Designing a minibinder against a flagellar FlbD family protein

The target is a flagellar FlbD family protein from Acidobacteriota, possibly a single domain of it: MIQLTRLNGNPIALNSDLIKFVENAPDTVITLINGEKVIVRETSAEVIHRIVEFRRAVLAGLPSWSGSDLNSAALNPQGAHPARSPEAFRRG

The starting binder is: MDAVEIVIELLEGLAEGFTEEQREIVKKVIELIKQGKYDDVEDAFVSKDKIDINFFLEILELVEYVKEEEKKS

Computed backbone of the complex, before any changes:
Amino acid sequence: MIQLTRLNGNPIALNSDLIKFVENAPDTVITLINGEKVIVRETSAEVIHRIVEFRRAVLAGLPSWSGSDLNSAALNPQGAHPARSPEAFRRG
Amino acid sequence: MDAVEIVIELLEGLAEGFTEEQREIVKKVIELIKQGKYDDVEDAFVSKDKIDINFFLEILELVEYVKEEEKKS
Repeated sequence: MIQLTRLNGNPIALNSDLIKFVENAPDTVITLINGEKVIVRETSAEVIHRIVEFRRAVLAGLPSWSGSDLNSAALNPQGAHPARSPEAFRRG
Repeated sequence: MDAVEIVIELLEGLAEGFTEEQREIVKKVIELIKQGKYDDVEDAFVSKDKIDINFFLEILELVEYVKEEEKKS
């Protein structure tokens, strides 16, 4: 989850896995995979940075690389085999 | 073949499925990787009006792989 700020000042936490697009128009508009749009006060650069920092924090908490999965489905978190992610079947 | 060449070939192969805008971004990323400017890759994405997050994260994962492999050599 990354924490952002709605235009009204209320905090919102978004799961970065659910974010599809981040746009500048002229406020930052986040489009979720379900088509819902969220407008935030942060710039697109700051949103991107928080997504990256969250991903790095998750990777820092993981054990070393395990390349022993049965399917090499692997550029996205997809598990058509028991890859690096339980959600790997969701890649396109 | 070193990590830089491997990732460049992967990016070029993946580009066949990309939009023309995404291919333009891939070309810029390849130039940055060749120059060793791995930290500048985020700037290539944040300069765009609309950023596809899955596309960005796939590219970032490959760039970080190169960055980590360069530390080993």

All structures and changes in binding described here are computational predictions, and none has been checked by experiment.

1. With Lys50Arg and Leu60Met, the binder is predicted to bind more tightly than the starting design. Arg50, on its strand, keeps lysine's packing against target Phe21 and Glu23, while Met60, in helix 4, still meets target Val52. Binder Glu42 gains a hydrogen bond to target His49, and binder Ile51 now packs against target Val22, suggesting a closer overall fit. This becomes the working design.

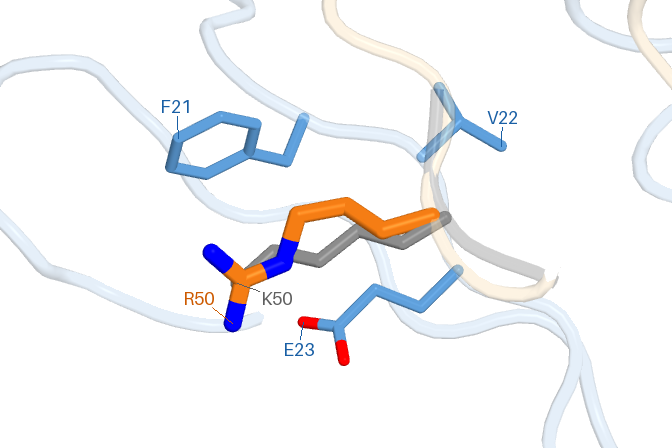
Lys50Arg beside target Phe21, Val22 and Glu23, with the old side chain gray, the new one orange and target residues blue. These views use one predicted model apiece and draw its polar contacts as dashes; the text counts only contacts that most of the models share.

2. Asp49Asn, Ile51Ala and Glu61Asp give a design that underperforms badly in silico, with no reliable binding mode. In the working design, binder residues 49 and 51 form backbone hydrogen bonds with target Asn24 and Val22, Ile51 packs against target Val22 and Ile48, and Glu61 makes a salt bridge with target Arg55. Alanine may leave a hydrophobic cavity, and aspartate may fall short of the arginine.

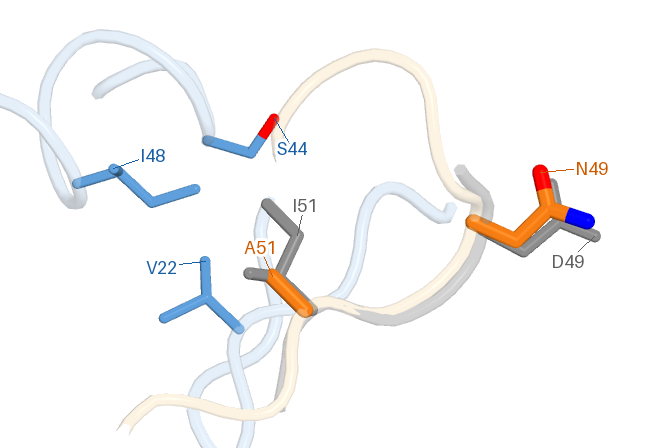
Ile51Ala and Asp49Asn with target Val22, Ser44 and Ile48.

3. Phe45Met and Lys67Glu yield a binder predicted to bind more weakly. Removing Lys67 relieves a like-charge pairing with target Arg56, but Glu67 finds no lasting partner, and Met45 loses phenylalanine's slight contact with target Ile48. Both of the contacts gained in design 1 disappear, perhaps because Phe45 helped position helix 3.

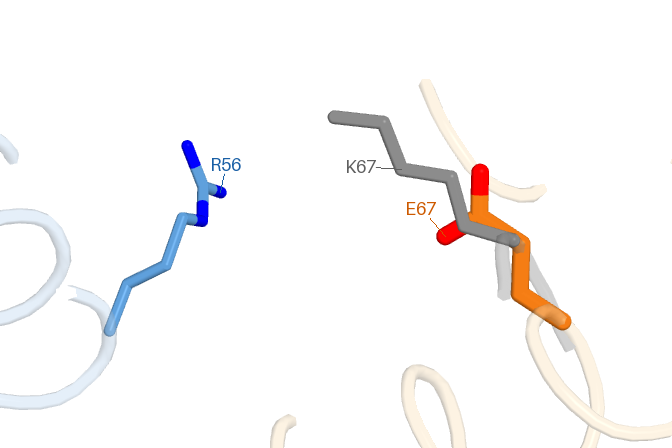
Lys67Glu with target Arg56.

4. The design carrying Arg50His and Ile51Phe is predicted to bind far more weakly, and its placement is uncertain. Both mutations put rings on the binder's strand. Histidine may not reproduce arginine's reach across target Phe21 and Glu23, and phenylalanine may be too bulky beside target Val22 and Ile48.

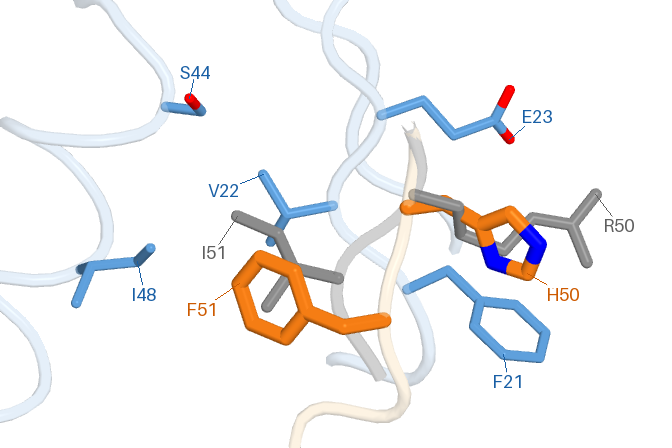
Ile51Phe and Arg50His with target Phe21, Val22, Glu23 and Ile48.

5. Asp49Asn and Asp52Asn leave predicted binding essentially unchanged, and the working design stands. Binder Asn52 packs against target Phe21 as aspartate did, although Asn49 loses the backbone bond to target Asn24. Neither negative charge seems essential, which points to the other two mutations in design 2.

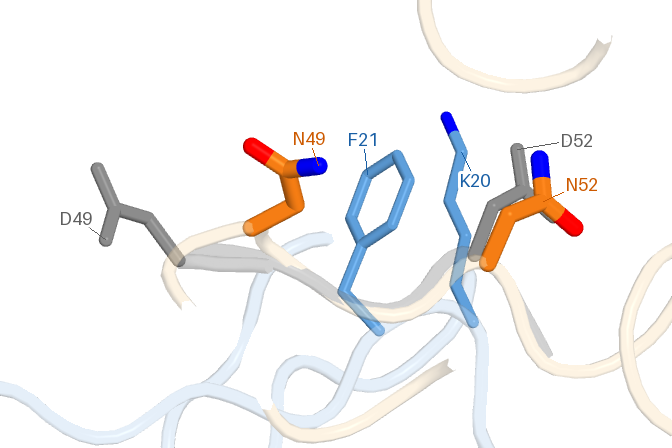
Asp49Asn and Asp52Asn with target Lys20 and Phe21.

6. With Lys48Asn and Arg50Lys, the design performs about as well in silico and is not adopted. Binder residue 48 still only grazes target Asn24, and Lys50 covers target Phe21 and Glu23. Either long, basic side chain appears to suit this aromatic and acidic pair.

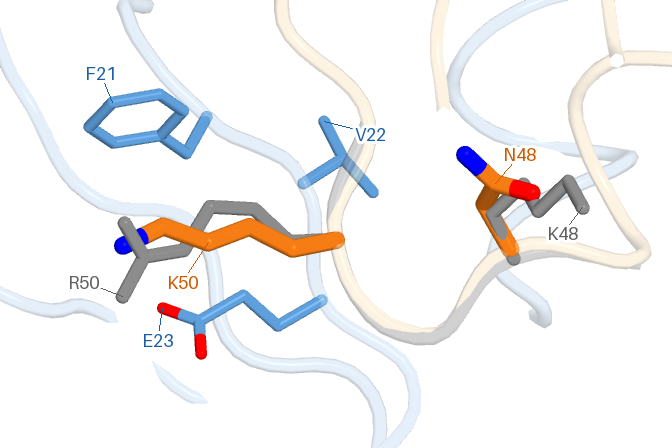
Arg50Lys and Lys48Asn with target Phe21, Val22 and Glu23, the old binder overlaid on the new pose.

7. Lys48Ser, Asp49Thr and Ile53Gln produce a binder predicted to bind much more weakly, with no dependable pose. Binder Ile53, at the start of helix 4, had packed against target Ile19, Lys20, Phe21, Val22 and Ile51. Placing a polar amide in this largely hydrophobic site is probably costly, though the two loop mutations may contribute.

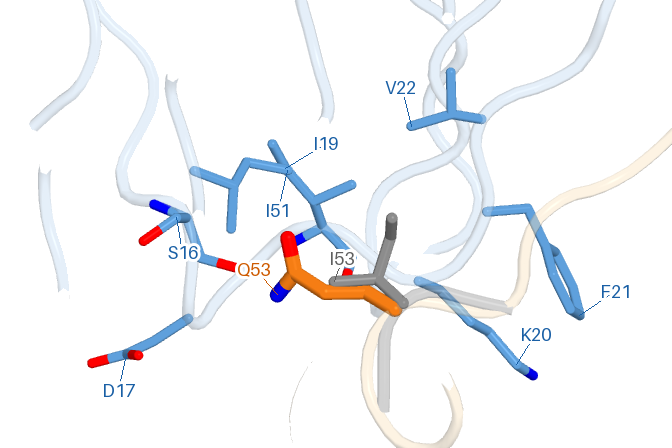
Ile53Gln with target Ile19, Lys20, Phe21, Val22 and Ile51, the variant overlaid on the earlier design's pose.

8. The pair Asp2Ser and Glu64Asp outperforms the working design in silico and is carried forward. Binder residue 2 has no stable target contact in either form, while the shorter Asp64 preserves the salt bridge to target Arg56. Binder Glu42 now also pairs with Arg56, and Leu57 adds packing against target Val52, possibly because helix 4 settles closer.

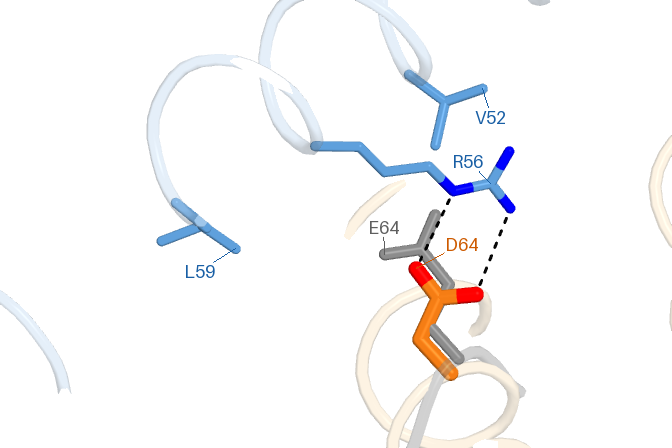
Glu64Asp with target Val52, Arg56 and Leu59.

9. After Asp52Pro and Met60Ala, the binder is predicted to bind far more weakly and cannot be placed with confidence. Binder Asp52 had rested against target Phe21, between two residues that hydrogen-bond to the target backbone, so proline could distort the pairing. Alanine probably also gives up methionine's packing on target Val52.

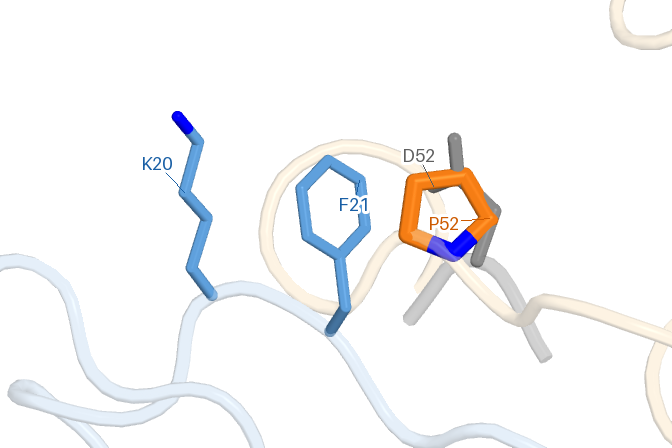
Asp52Pro with target Lys20 and Phe21.

10. Ile53Lys with Leu57Phe underperforms severely in silico, leaving no trustworthy pose. Lysine would bring a charge into the hydrophobic site around target Ile19 and Ile51. Phenylalanine may crowd the space that leucine filled against target Ile51, Val52 and Arg55.

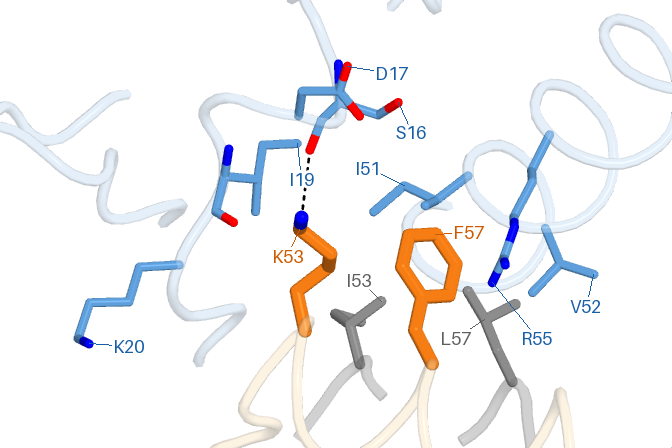
Ile53Lys and Leu57Phe with target Ile19, Lys20, Ile51, Val52 and Arg55.

11. Glu42Leu and Phe56Ala make a design that is predicted to bind more weakly. Binder Leu42 packs against target Ile48 and His49 but cannot keep glutamate's bonds to His49 and Arg56. Ala56 loses the ring's contacts with target Ile48 and Val52. A new salt bridge from binder Arg50 to target Glu23 apparently does not compensate.

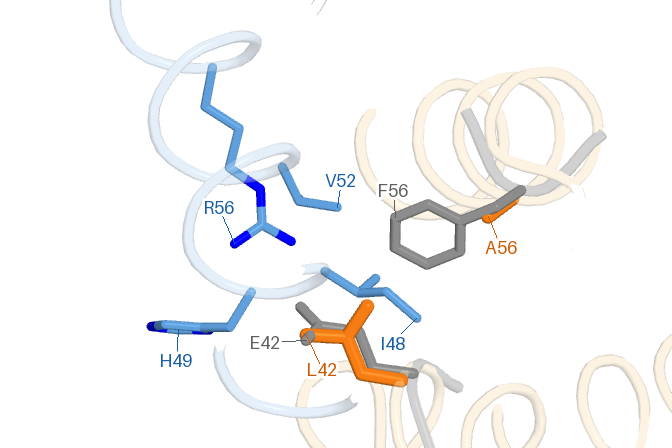
Glu42Leu and Phe56Ala with target Ile48, His49, Val52 and Arg56.

12. With Val46Ala and Lys48Gln, the binder is predicted to bind more tightly and becomes the working design. The pose shifts: Ala46, in helix 3, still packs against target Ala45 and adds a backbone hydrogen bond to target Ser44, while Gln48, in the loop, gains one to target Asn24. The smaller alanine may allow a closer approach, though the two effects cannot be separated.

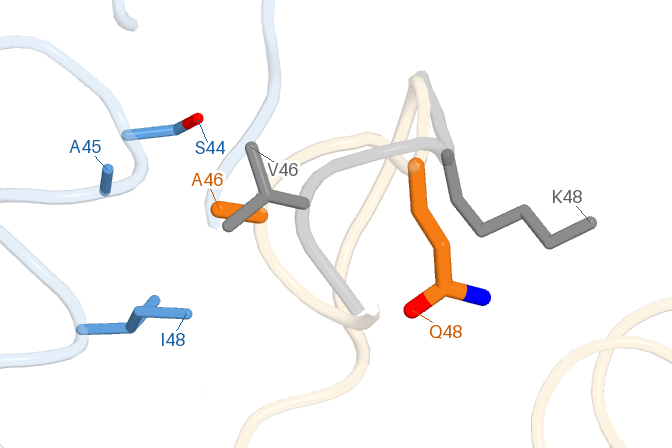
Val46Ala and Lys48Gln with target Ser44, Ala45 and Ile48.

13. The design with Gln22Asp and Ile53Val underperforms in silico. Binder residue 22, in helix 2, makes no stable target contact before or after. Val53 keeps the backbone bond to target Lys20 but no longer reaches target Val22, suggesting that one carbon fewer underfills the site.

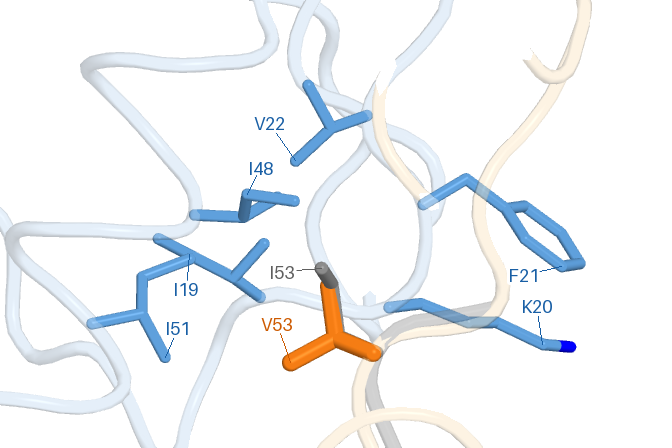
Ile53Val with target Ile19, Lys20, Phe21, Val22 and Ile51.

14. Ile51Lys and Ile53Val give a binder predicted to bind much more weakly. Binder Lys51 retains the backbone bond to target Val22 and adds a hydrogen bond to target Ser44, but neither it nor Val53 packs against Val22. The pose moves, and binder Ala46 loses its contacts. The drop exceeds that of design 13, suggesting that charge is poorly tolerated at binder position 51.

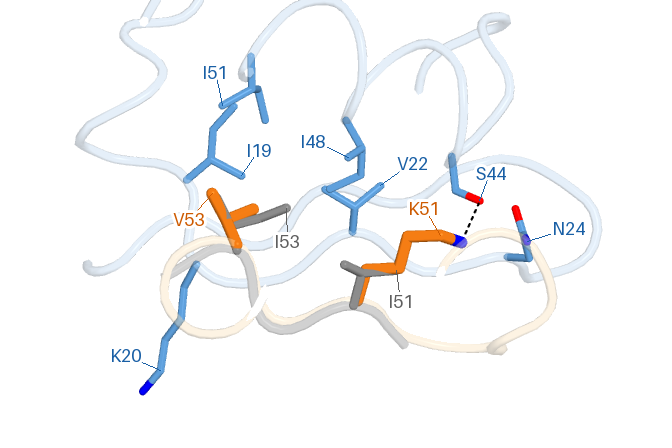
Ile53Val and Ile51Lys with target Ile19, Val22, Ser44 and Ile48.

15. The combination of Glu42Leu, Phe45Tyr and Ala46Gly underperforms heavily in silico. Binder Leu42 trades the hydrogen bond to target His49 for packing on target Ile48, His49 and Val52, while Tyr45, like phenylalanine, only brushes Ile48. Gly46 loses the bond to target Ser44 and the packing on target Ala45, and its flexibility may loosen helix 3.

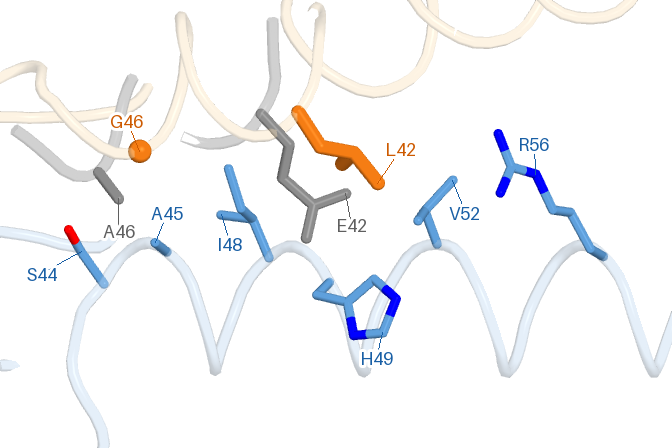
Glu42Leu and Ala46Gly with target Ser44, Ala45, Ile48 and His49.

16. Glu24Arg, Asp49Ser and Lys67Ala yield a design that outperforms the working design in silico and replaces it. Binder Ser49 keeps the backbone bond to target Asn24, and binder residues 24 and 67 have no persistent target contact in either form. The contacts at these positions do not explain the gain.

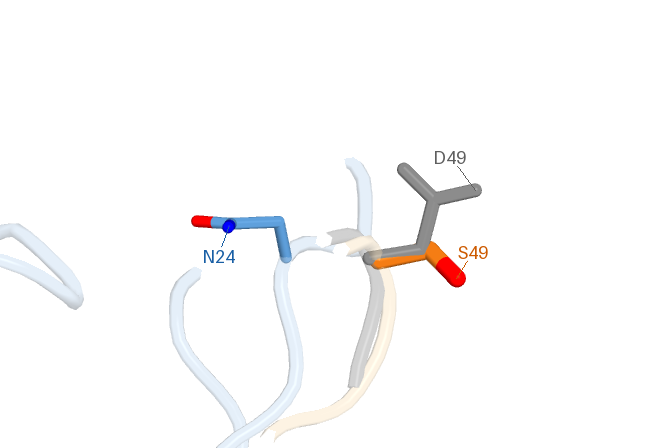
Asp49Ser with target Asn24.

17. With Ile33Val, Ile53Val and Phe56Leu, the binder is predicted to bind more weakly. Binder residue 33 stays off the interface, Leu56 still meets target Ile48 and Val52, and Val53 again misses target Val22. The binder's Glu42 salt bridge to target Arg56 and its Ala46 bond to target Ser44 are also lost. Three smaller side chains may loosen the fit.

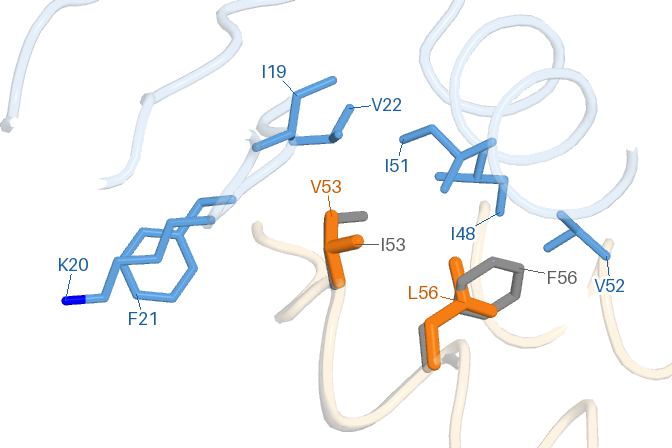
Ile53Val and Phe56Leu with target Ile19, Val22, Ile48 and Val52.

18. Glu42Thr together with Ile53Leu underperforms in silico. Binder Thr42 packs against target Ile48 and His49 but loses glutamate's polar links to His49 and Arg56, although binder Asp43 picks up a hydrogen bond to His49. Leu53 packs only against target Ile19 and Ile51, so branching may matter here as well as size.

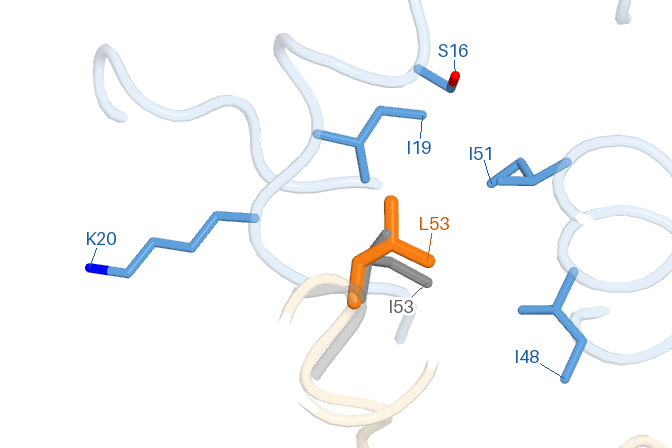
Ile53Leu with target Ile19, Lys20, Ile48 and Ile51, the old binder overlaid on the new pose.

19. Glu42Asp and Leu57Pro give a design predicted to bind far more weakly, with no credible pose. Aspartate may be too short to span target His49 and Arg56. Proline probably disrupts helix 4, where binder Leu57 had packed against target Ile51, Val52 and Arg55.

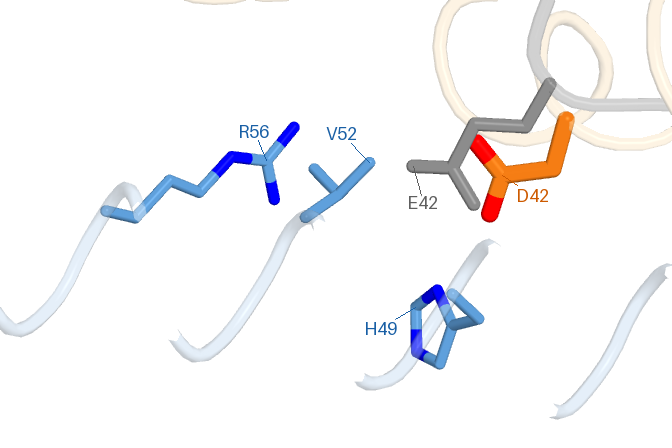
Glu42Asp with target His49, Val52 and Arg56.

The best binder is design 16, which has a confidently modelled interface and is predicted to bind far more tightly than the starting design. It carries Asp2Ser, Glu24Arg, Val46Ala, Lys48Gln, Asp49Ser, Lys50Arg, Leu60Met, Glu64Asp and Lys67Ala.

Its sequence is: MSAVEIVIELLEGLAEGFTEEQRRIVKKVIELIKQGKYDDVEDAFASQSRIDINFFLEIMELVDYVAEEEKKS

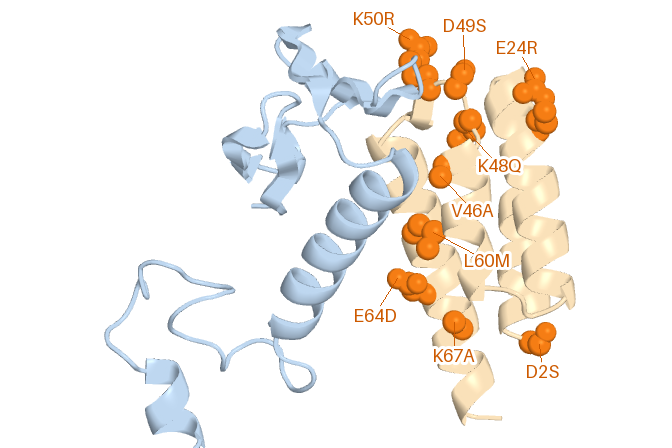
The final complex, with the target pale blue, the binder pale orange and side chains that differ from the start as orange spheres.

For this target, the predictions favor a binder whose residues 49, 51 and 53 pair through their backbones with target Asn24, Val22 and Lys20. Isoleucine is preferred at binder positions 51 and 53, with a long, basic side chain at 50 lying across target Phe21 and Glu23. Binder Phe56, Leu57 and Met60 supply hydrophobic cover for target Ile48, Ile51 and Val52, while Ala46 and Gln48 fit beside target Ser44 and Asn24.

At the rim, the models favor acidic binder residues: Glu42 for target His49 and Arg56, Glu61 for target Arg55, and Asp64 for target Arg56. They disfavor designs that change the size, shape or polarity of either isoleucine, replace Glu42, cut Phe56 or Met60 to alanine, or put glycine at 46 or proline at 52 or 57. Because every design combines mutations, these preferences for individual positions remain inferences.